# Shaping a nanobody against NmtR

The target is NmtR, a bacterial transcriptional regulator of the helix-turn-helix type.

Target sequence, which may represent one domain of the protein: MVENDHEQISCANLLKVLADETRLAVVRQLMDGPKHVGEINESLGLEQSLLSHHLKTLREAGLVIGDRDGKAVLYSLAPEFKGSRMKDAINLGCCLISFES

Starting nanobody (VHH): QVQLVESGGGMVQPGGSLRLSCAASGFTINNYWMAWVRRAPGKGPEWVSTIHRGVDEAYYADSVKGRFTISRDNAKNTLYLQMNSLKPEDTALYYCARQRRGGFIGDPSALDYWGQGTQVTVSS

Predicted complex (target, then binder):
Amino acid sequence: MVENDHEQISCANLLKVLADETRLAVVRQLMDGPKHVGEINESLGLEQSLLSHHLKTLREAGLVIGDRDGKAVLYSLAPEFKGSRMKDAINLGCCLISFES
Amino acid sequence: QVQLVESGGGMVQPGGSLRLSCAASGFTINNYWMAWVRRAPGKGPEWVSTIHRGVDEAYYADSVKGRFTISRDNAKNTLYLQMNSLKPEDTALYYCARQRRGGFIGDPSALDYWGQGTQVTVSS
């Protein structure tokens, strides 16, 4: 049996993942470039386990990547979204999400 | 049915070069994050490099940055590691591996399928 090589996160699933104020805030921060978890949490002020849950959801959806180099994790937008970043907008390929300044 | 078969290892003097290949079957490598991991004698696995699915973005351990290059050939469903300026500390069994969804880059525990490995020995 051939594994399903084309199982990508659907547009609906990406939107479902982004329909959360915390996850949206994380993605907006990463539009400005990579950040460590502590930097992400400076404005959010979340308990560590809650932030970790949101970050895991974003990683599994393919929206962000975590780069574990030693003790620290550096988060960034997944490469397929970096070239689509515009001021206050992100191009998911299937749709464009715009934010008010 | 997922298989990864590494080749291209061998003995080389310090400063030399080798190119490792990893033939994949049972899946399309371009749909997955793919990695190289090495295991020196008596040591645990050490992450070497990862290439992103679908795009040519690549990541490297500090110990190999500037010397190693990961790439893939989608037509051959094959992953490569070009190793230049080899050092004795690069001596290891090199594995090709596939990363599970949502795993961290640089974390060998994020790798769900591994090849059998190809030996690289750097000595004078």
């Amino acid at each position: 049996m051939v594994e399903n090589d084309h199982e990508q996160i659907s547009c609906a699933n990406l939107l479902k993942v982004l329909a959360d104020e915390t996850r949206l805030a994380v993605v907006r921060q990463l539009m400005d470039g990579p950040k460590h978890v502590g930097e992400i949490n400076e404005s959010l002020g979340l308990e560590q386990s809650l932030l970790s849950h949101h970050l895991k959801t974003l990683r599994e959806a393919g929206l962000v990547i975590g780069d574990r180099d030693g003790k620290a994790v550096l988060y960034s937008l997944a490469p397929e979204f970096k070239g689509s970043r515009m001021k206050d907008a992100i191009n998911l390929g299937c749709c464009l999400i715009s934010f008010e300044s | 049915q997922v298989q990864l078969v590494e080749s291209g290892g061998g003995m080389v003097q310090p400063g030399g070069s080798l190119r490792l290949s990893c033939a994949a079957s049972g899946f399309t490598i371009n749909n997955y994050w793919m990695a190289w991991v090495r295991r020196a004698p008596g040591k645990g696995p050490e992450w070497v490099s990862t290439i992103h699915r679908g795009v040519d973005e690549a990541y490297y351990a500090d110990s190999v940055k500037g010397r190693f290059t990961i790439s893939r050939d989608n037509a051959k469903n094959t992953l490569y590691l070009q190793m230049n300026s080899l050092k004795p500390e690069d001596t290891a069994l090199y594995y090709c591996a596939r990363q599970r969804r949502g795993g961290f880059i640089g974390d060998p525990s994020a790798l769900d399928y591994w090849g059998q490995g190809t030996q690289v020995t750097v000595s004078s």

The site on NmtR includes an N-terminal loop with Glu3 and Asp5, a helix carrying Arg59 and Glu60, strand residues Ile65 to Arg68 and Val73, and a loop with Pro79 and Glu80. Numbering is sequential along each chain and follows no antibody scheme.

Each design makes one substitution in the current lead, the best design so far, beginning with the starting nanobody. All structures and outcomes are computed, and none is confirmed by experiment.

## Contacts across the three CDRs

Problem: The binder's Phe104, in CDR3, lies against the target's Arg59, Gly66, Arg68 and Val73. What does Phe104Glu do?

Solution: Predicted affinity falls sharply, and the substitution is dropped. No reliable binding pose emerges. Although two arginines are nearby, this patch probably needs a nonpolar surface against their long stems and Val73, which glutamate supplies poorly.

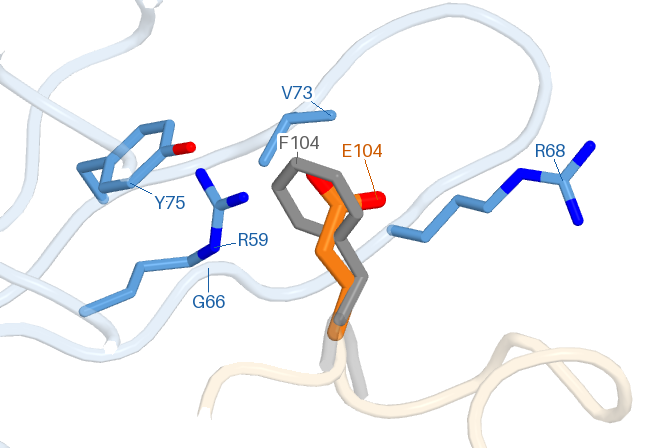
Phe104Glu, with the old side chain in gray, the new one in orange, and target residues Arg59, Gly66, Arg68, Val73 and Tyr75 in blue. Dashes in these pictures mark polar contacts in a single prediction; the text counts only contacts that most of the models share.

Problem: Arg53 in CDR2 forms a salt bridge with the target's Glu80. How does Arg53Glu fare?

Solution: It comes out far behind in the prediction, and Arg53 stays. The nanobody cannot be placed with confidence. A likely cause is that an acid facing Glu80 turns attraction into repulsion.

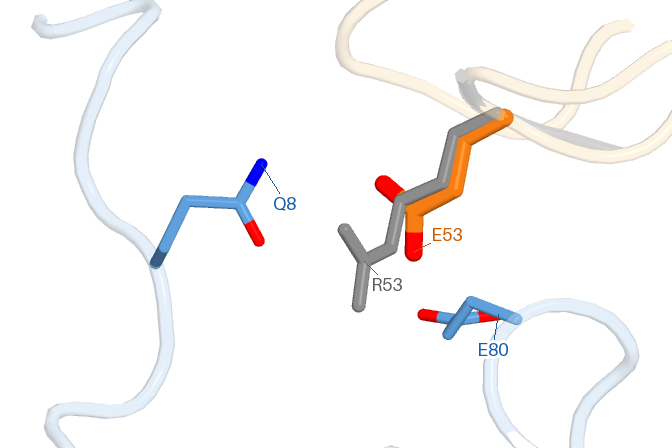
Arg53Glu, laid onto the earlier design's pose, with the target's Gln8 and Glu80.

Problem: Gly26 in CDR1 only grazes the target's Val2 and Glu3. What comes of adding a ring with Gly26Tyr?

Solution: Computed binding is about level, so the current lead stands. The tyrosine finds no lasting partner, suggesting that it lies outside the working interface. Elsewhere, the binder's Val55 loses contact with the target's Pro79.

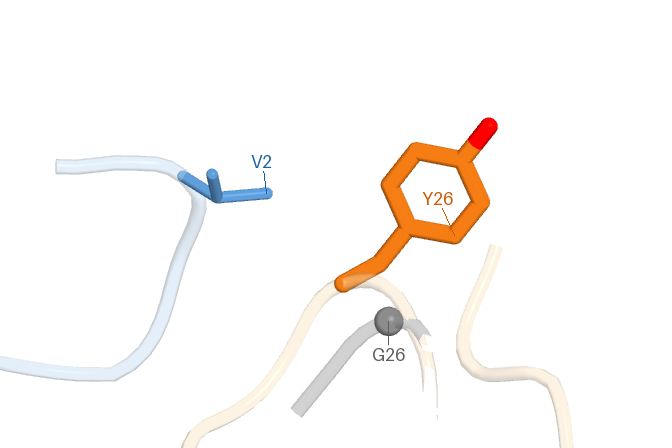
Gly26Tyr, shown with the target's Val2.

Problem: Phe104Tyr adds a hydroxyl to the CDR3 ring that covers the target's Arg59, Gly66, Arg68 and Val73. Does it matter?

Solution: Predicted affinity hardly moves, and the substitution is not kept. Tyrosine preserves the packing and adds a hydrogen bond to Arg59. That gain may be offset by two losses: the hydrogen bond from the binder's Arg101 to the target's Glu60 backbone, and the salt bridge from the binder's Asp107 to Arg68.

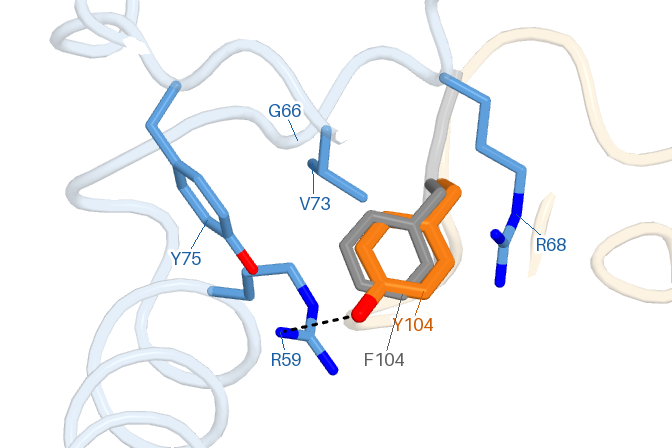
Phe104Tyr among the target's Arg59, Gly66, Arg68 and Val73.

Problem: Glu57 in CDR2 rests on the target's Pro79 and forms a salt bridge with its Lys82. What follows from Glu57Tyr?

Solution: The design ties in the prediction, and Glu57 remains. Tyrosine still meets Pro79, but the salt bridge disappears, as does the contact between the binder's Val55 and Pro79. The bridge to Lys82 appears dispensable.

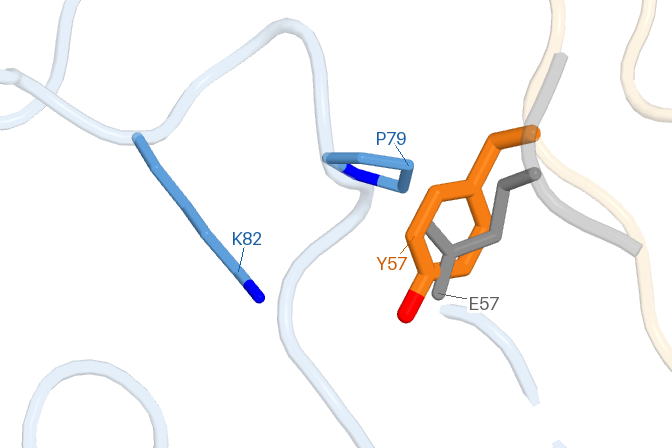
Glu57Tyr with the target's Pro79 and Lys82.

Problem: Arg101 in CDR3 leans on the target's Ile9 and Glu60 and hydrogen-bonds to the Glu60 backbone. How does Arg101Phe compare?

Solution: Computed binding goes down, so the arginine is retained. The variant has no dependable pose. Phenylalanine's side chain cannot donate a hydrogen bond, and a rigid, neutral ring may suit this acidic neighborhood less than a flexible, positive chain.

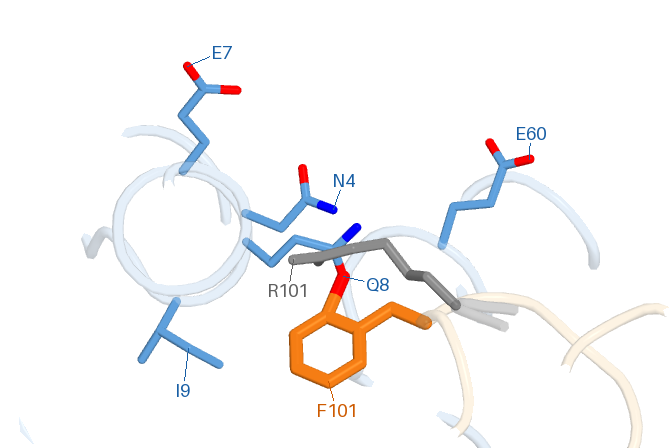
Arg101Phe with the target's Glu7, Gln8, Ile9 and Glu60.

Problem: Gly106 in CDR3 has no consistent contact with the target. What happens with Gly106Trp?

Solution: Predicted affinity falls, and the design is set aside. Its placement on the target is uncertain, so contacts cannot explain the result. Glycine may provide the room or backbone shape that lets its neighbor Ile105 make main-chain hydrogen bonds with the target's Gly66 and Arg68.

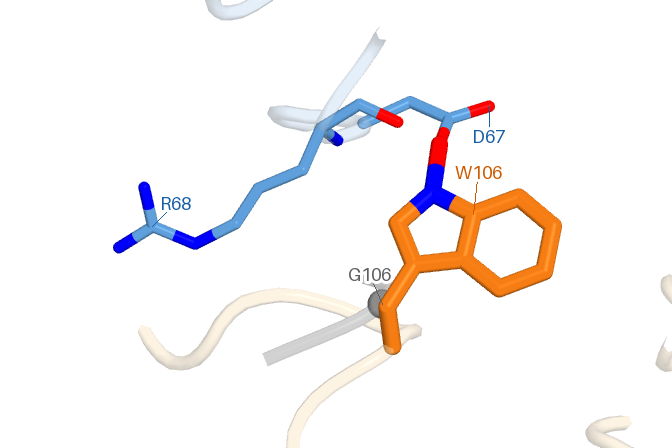
Gly106Trp with the target's Asp67 and Arg68.

## The target strand and the Pro79 loop

Problem: Trp33 in CDR1 sits against the target's Ile65. What is the effect of the smaller ring in Trp33Phe?

Solution: This design comes out ahead in the prediction and becomes the current lead. Phe33 touches the same Ile65, so the contacts alone do not explain the gain. The smaller, wholly nonpolar ring may fit the branched side chain more comfortably.

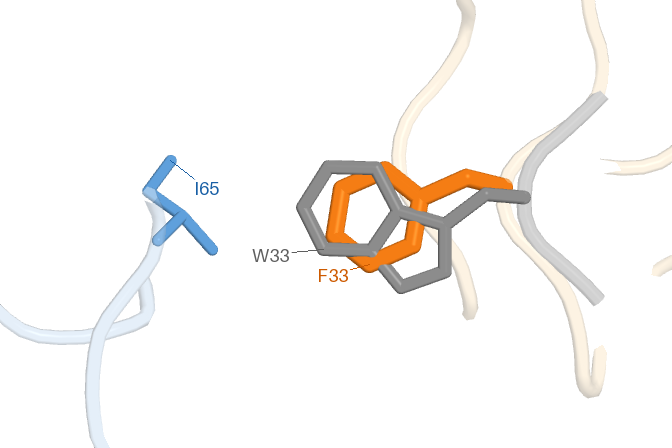
Trp33Phe beside the target's Ile65.

Problem: In the current lead, which now carries Phe33, the binder's Glu57 just brushes the target's Pro79. What does shortening it with Glu57Asp do?

Solution: Computed binding holds steady, and the substitution is passed over. Aspartate settles against Pro79, but contact from this position seems to count for little.

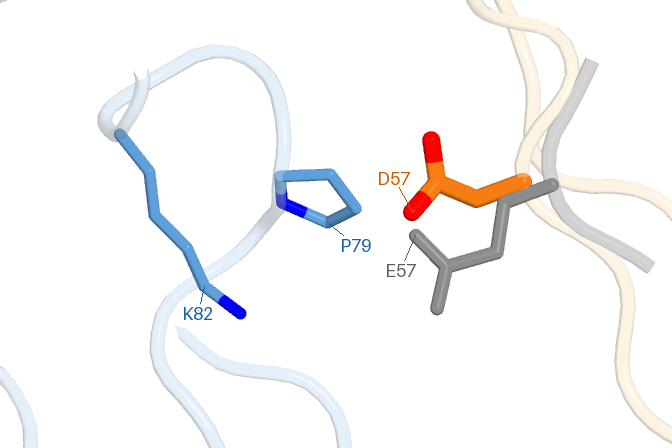
Glu57Asp with the target's Pro79 and Lys82.

Problem: The binder's Gly106 now makes glancing contact with the target's Arg68. How does Gly106Asp turn out?

Solution: Predicted affinity falls steeply, and glycine stays. Aspartate contacts the target's Arg68 and Asp69 and hydrogen-bonds to their backbones, but its charge lies close to the target's Asp67 and Asp69. The binder's Ile105 loses both its packing against Asp67 and its main-chain bond with Arg68. As with tryptophan, a side chain here probably disturbs the pairing with the strand, and repulsion may add to the cost.

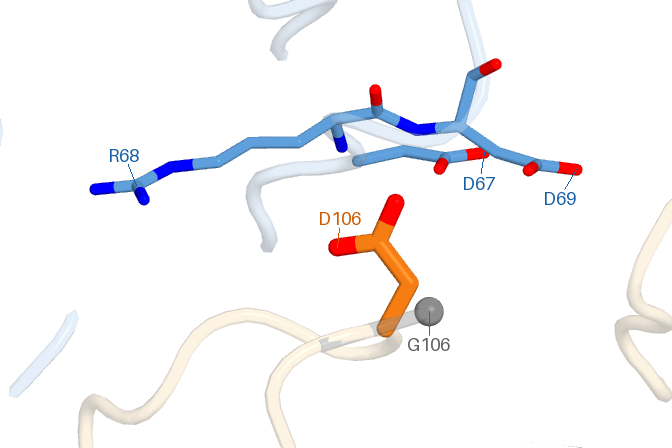
Gly106Asp with the target's Asp67, Arg68 and Asp69.

Problem: Val55 in CDR2 rests against the target's Pro79. What does one more carbon, in Val55Ile, change?

Solution: Computed binding goes up, and Ile55 joins Phe33 in the current lead. The partner is still Pro79, with no new contact to account for the result. Isoleucine plausibly covers the nonpolar proline ring more fully.

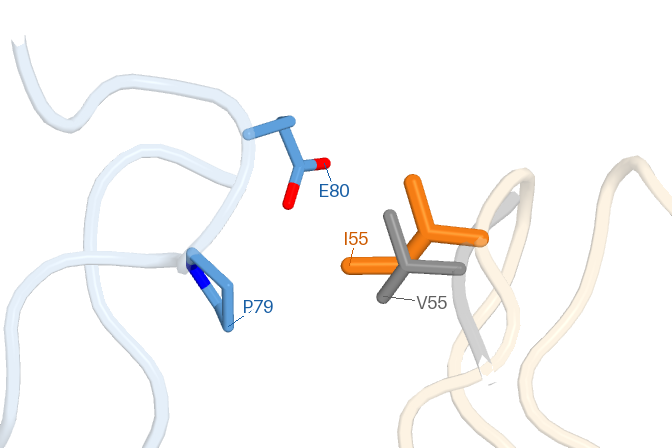
Val55Ile with the target's Pro79 and Glu80.

Problem: Arg53Tyr puts a neutral ring in place of the CDR2 arginine that pairs with the target's Glu80. Where does this design land?

Solution: It comes out behind in the prediction and is not adopted. Tyrosine lies against Glu80 and hydrogen-bonds to it, while the binder's Glu57 gains contact with the target's Pro79. These contacts do not explain the decline, though a bulky ring might shield Glu80 from water without balancing its charge.

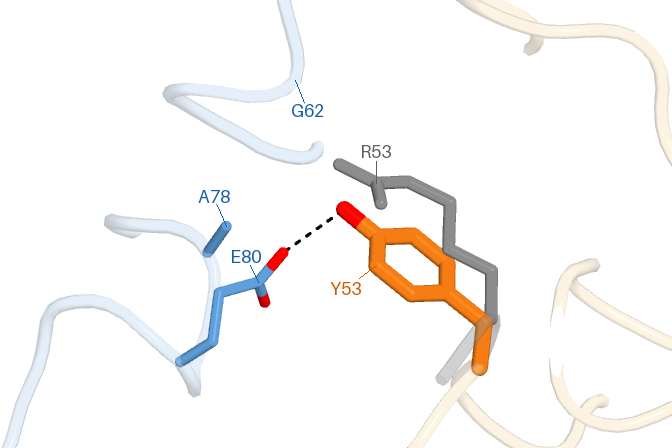
Arg53Tyr with the target's Gly62, Ala78 and Glu80.

Problem: The binder's Ile55 covers the target's Pro79. What results from Ile55Thr, which keeps a branched side chain?

Solution: Predicted affinity falls, so Ile55 is kept. Threonine scarcely reaches Pro79, and the binder's His52 loses its hydrogen bond to the target's Glu80. Taken with valine and isoleucine, this suggests that the position rewards nonpolar bulk against the proline.

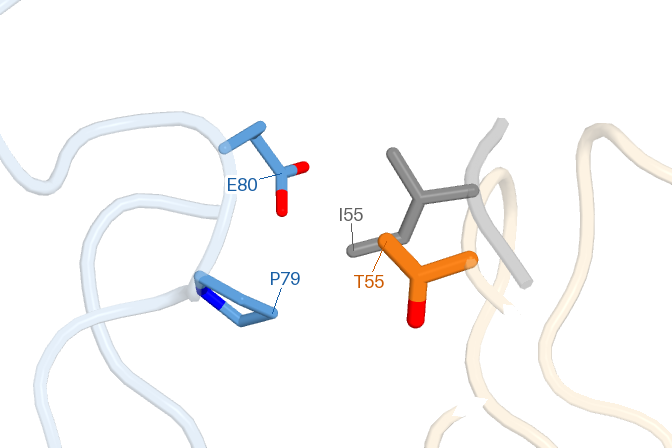
Ile55Thr with the target's Pro79 and Glu80.

Problem: The binder's Glu57 only skims the target's Pro79 in the current lead. Does Glu57Met make a difference?

Solution: Computed binding is essentially unchanged, and the current lead stands. Methionine lies against Pro79, and the binder's Arg101 gains a hydrogen bond to the backbone of the target's Glu7. With aromatic, acidic and nonpolar replacements all making little difference, position 57 looks permissive.

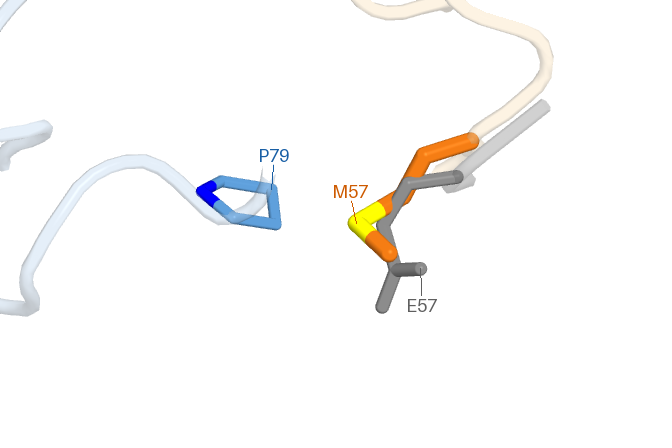
Glu57Met beside the target's Pro79.

## CDR3 at the helix and strand

Problem: The binder's Phe104 still sits on the target's Arg59, Gly66, Arg68 and Val73. What happens when Phe104Ile trades the ring for a branched chain?

Solution: Predicted affinity rises, and the current lead now carries Ile104 along with Phe33 and Ile55. Isoleucine keeps the contacts with Arg59, Arg68 and Val73 and meets the target's Asp67 in place of Gly66. Given the glutamate and tyrosine results, the patch seems to need nonpolar packing, and a compact side chain may fit it better than a ring.

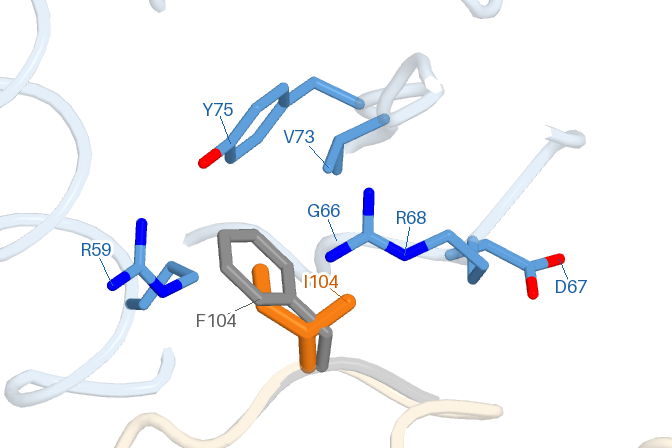
Phe104Ile among the target's Arg59, Gly66, Asp67, Arg68 and Val73.

Problem: Gly102 in CDR3 hydrogen-bonds through its backbone to the target's Arg59. How does Gly102Tyr fare?

Solution: Computed binding goes down by a wide margin, and Gly102 remains. The backbone bond survives and the ring lies on the target's Glu60. However, the binder's Arg101 no longer packs against Glu60, and its Ile104 loses the target's Arg68. The ring probably displaces its neighbors from more useful positions.

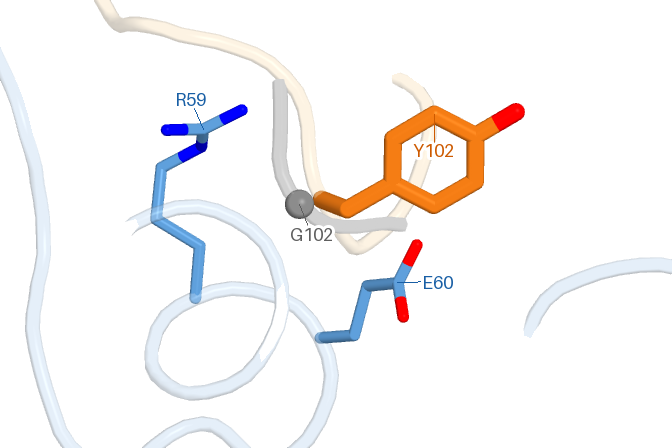
Gly102Tyr with the target's Arg59 and Glu60.

## Glu80 and the target's N-terminus

Problem: The binder's Arg53 retains its salt bridge to the target's Glu80. What does a small polar residue do here, in Arg53Ser?

Solution: The two designs come out about even in the prediction, and Arg53 is carried forward. Serine makes no persistent contact, so the salt bridge appears to bring little net benefit. The setbacks with glutamate and tyrosine more likely reflect what they introduce, negative charge and ring bulk, than the loss of arginine.

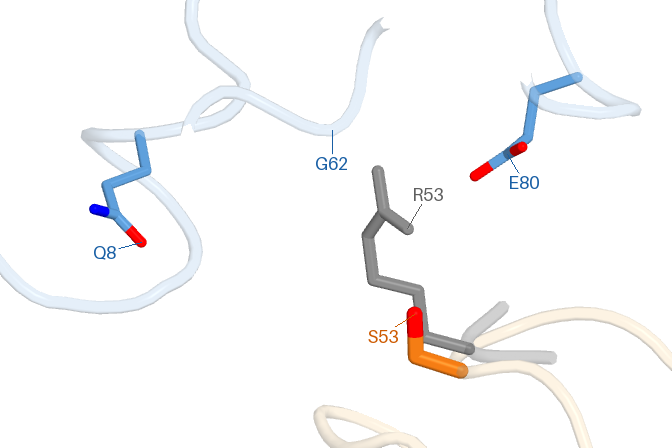
Arg53Ser with the target's Gln8, Gly62 and Glu80.

Problem: Gly26 in CDR1 has no stable target partner in the current lead. What does Gly26Val bring?

Solution: Predicted affinity stays about the same, and the substitution is left out. Valine makes only faint contact with the target's Met1 and Val2. As the tyrosine result also suggests, this end of the target seems to offer little to grip.

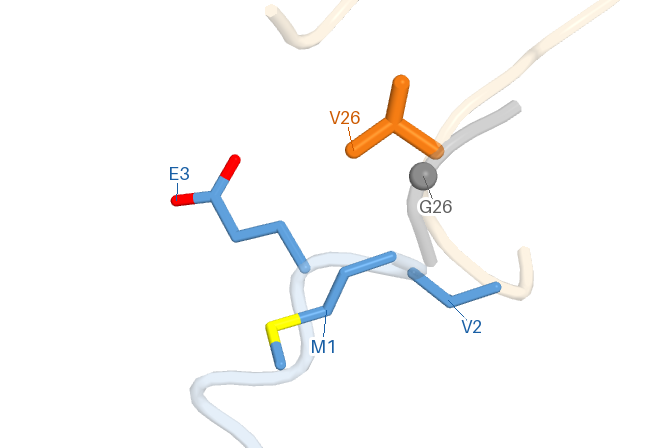
Gly26Val with the target's Met1, Val2 and Glu3.

## The whole interface

The best design overall is Trp33Phe/Val55Ile/Phe104Ile. It comes out far ahead of the starting nanobody in the prediction, and its interface is modelled with moderate confidence.

Final sequence: QVQLVESGGGMVQPGGSLRLSCAASGFTINNYFMAWVRRAPGKGPEWVSTIHRGIDEAYYADSVKGRFTISRDNAKNTLYLQMNSLKPEDTALYYCARQRRGGIIGDPSALDYWGQGTQVTVSS

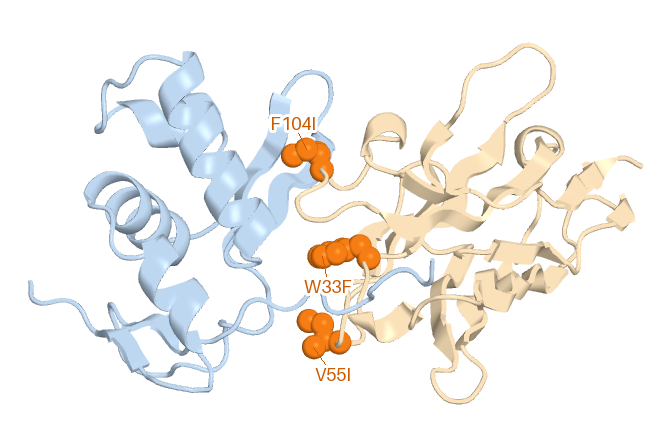
The final complex, with the target in pale blue, the binder in pale orange and the side chains of Trp33Phe/Val55Ile/Phe104Ile as orange spheres.

The predictions favor well-fitted nonpolar side chains at three binder positions: phenylalanine at 33 against the target's Ile65, isoleucine at 55 against its Pro79, and isoleucine at 104 against its Arg59, Asp67, Arg68 and Val73. They also favor keeping the binder's Arg101 at the target's Glu60, and glycines at 102 and 106. These glycines probably let CDR3 lie close to the helix and strand, where its Ile105 makes main-chain bonds with the target's Gly66 and Arg68.

Polar contacts surround this core in the model. The binder's Thr28 and Asn31 bond to the target's Asp5, while its His52, Arg98 and Asp107 pair with Glu80, Glu3 and Arg68, respectively, though no substitution tests these residues. Binder positions 26 and 57 tolerate every replacement tried, and 53 accepts arginine or serine.

The predictions argue against acids at binder positions 53, 104 and 106, aromatic rings at 53, 101, 102 and 106, and a small polar residue at 55. On this surface, they favor refining existing nonpolar contacts while leaving the CDR3 glycines in place.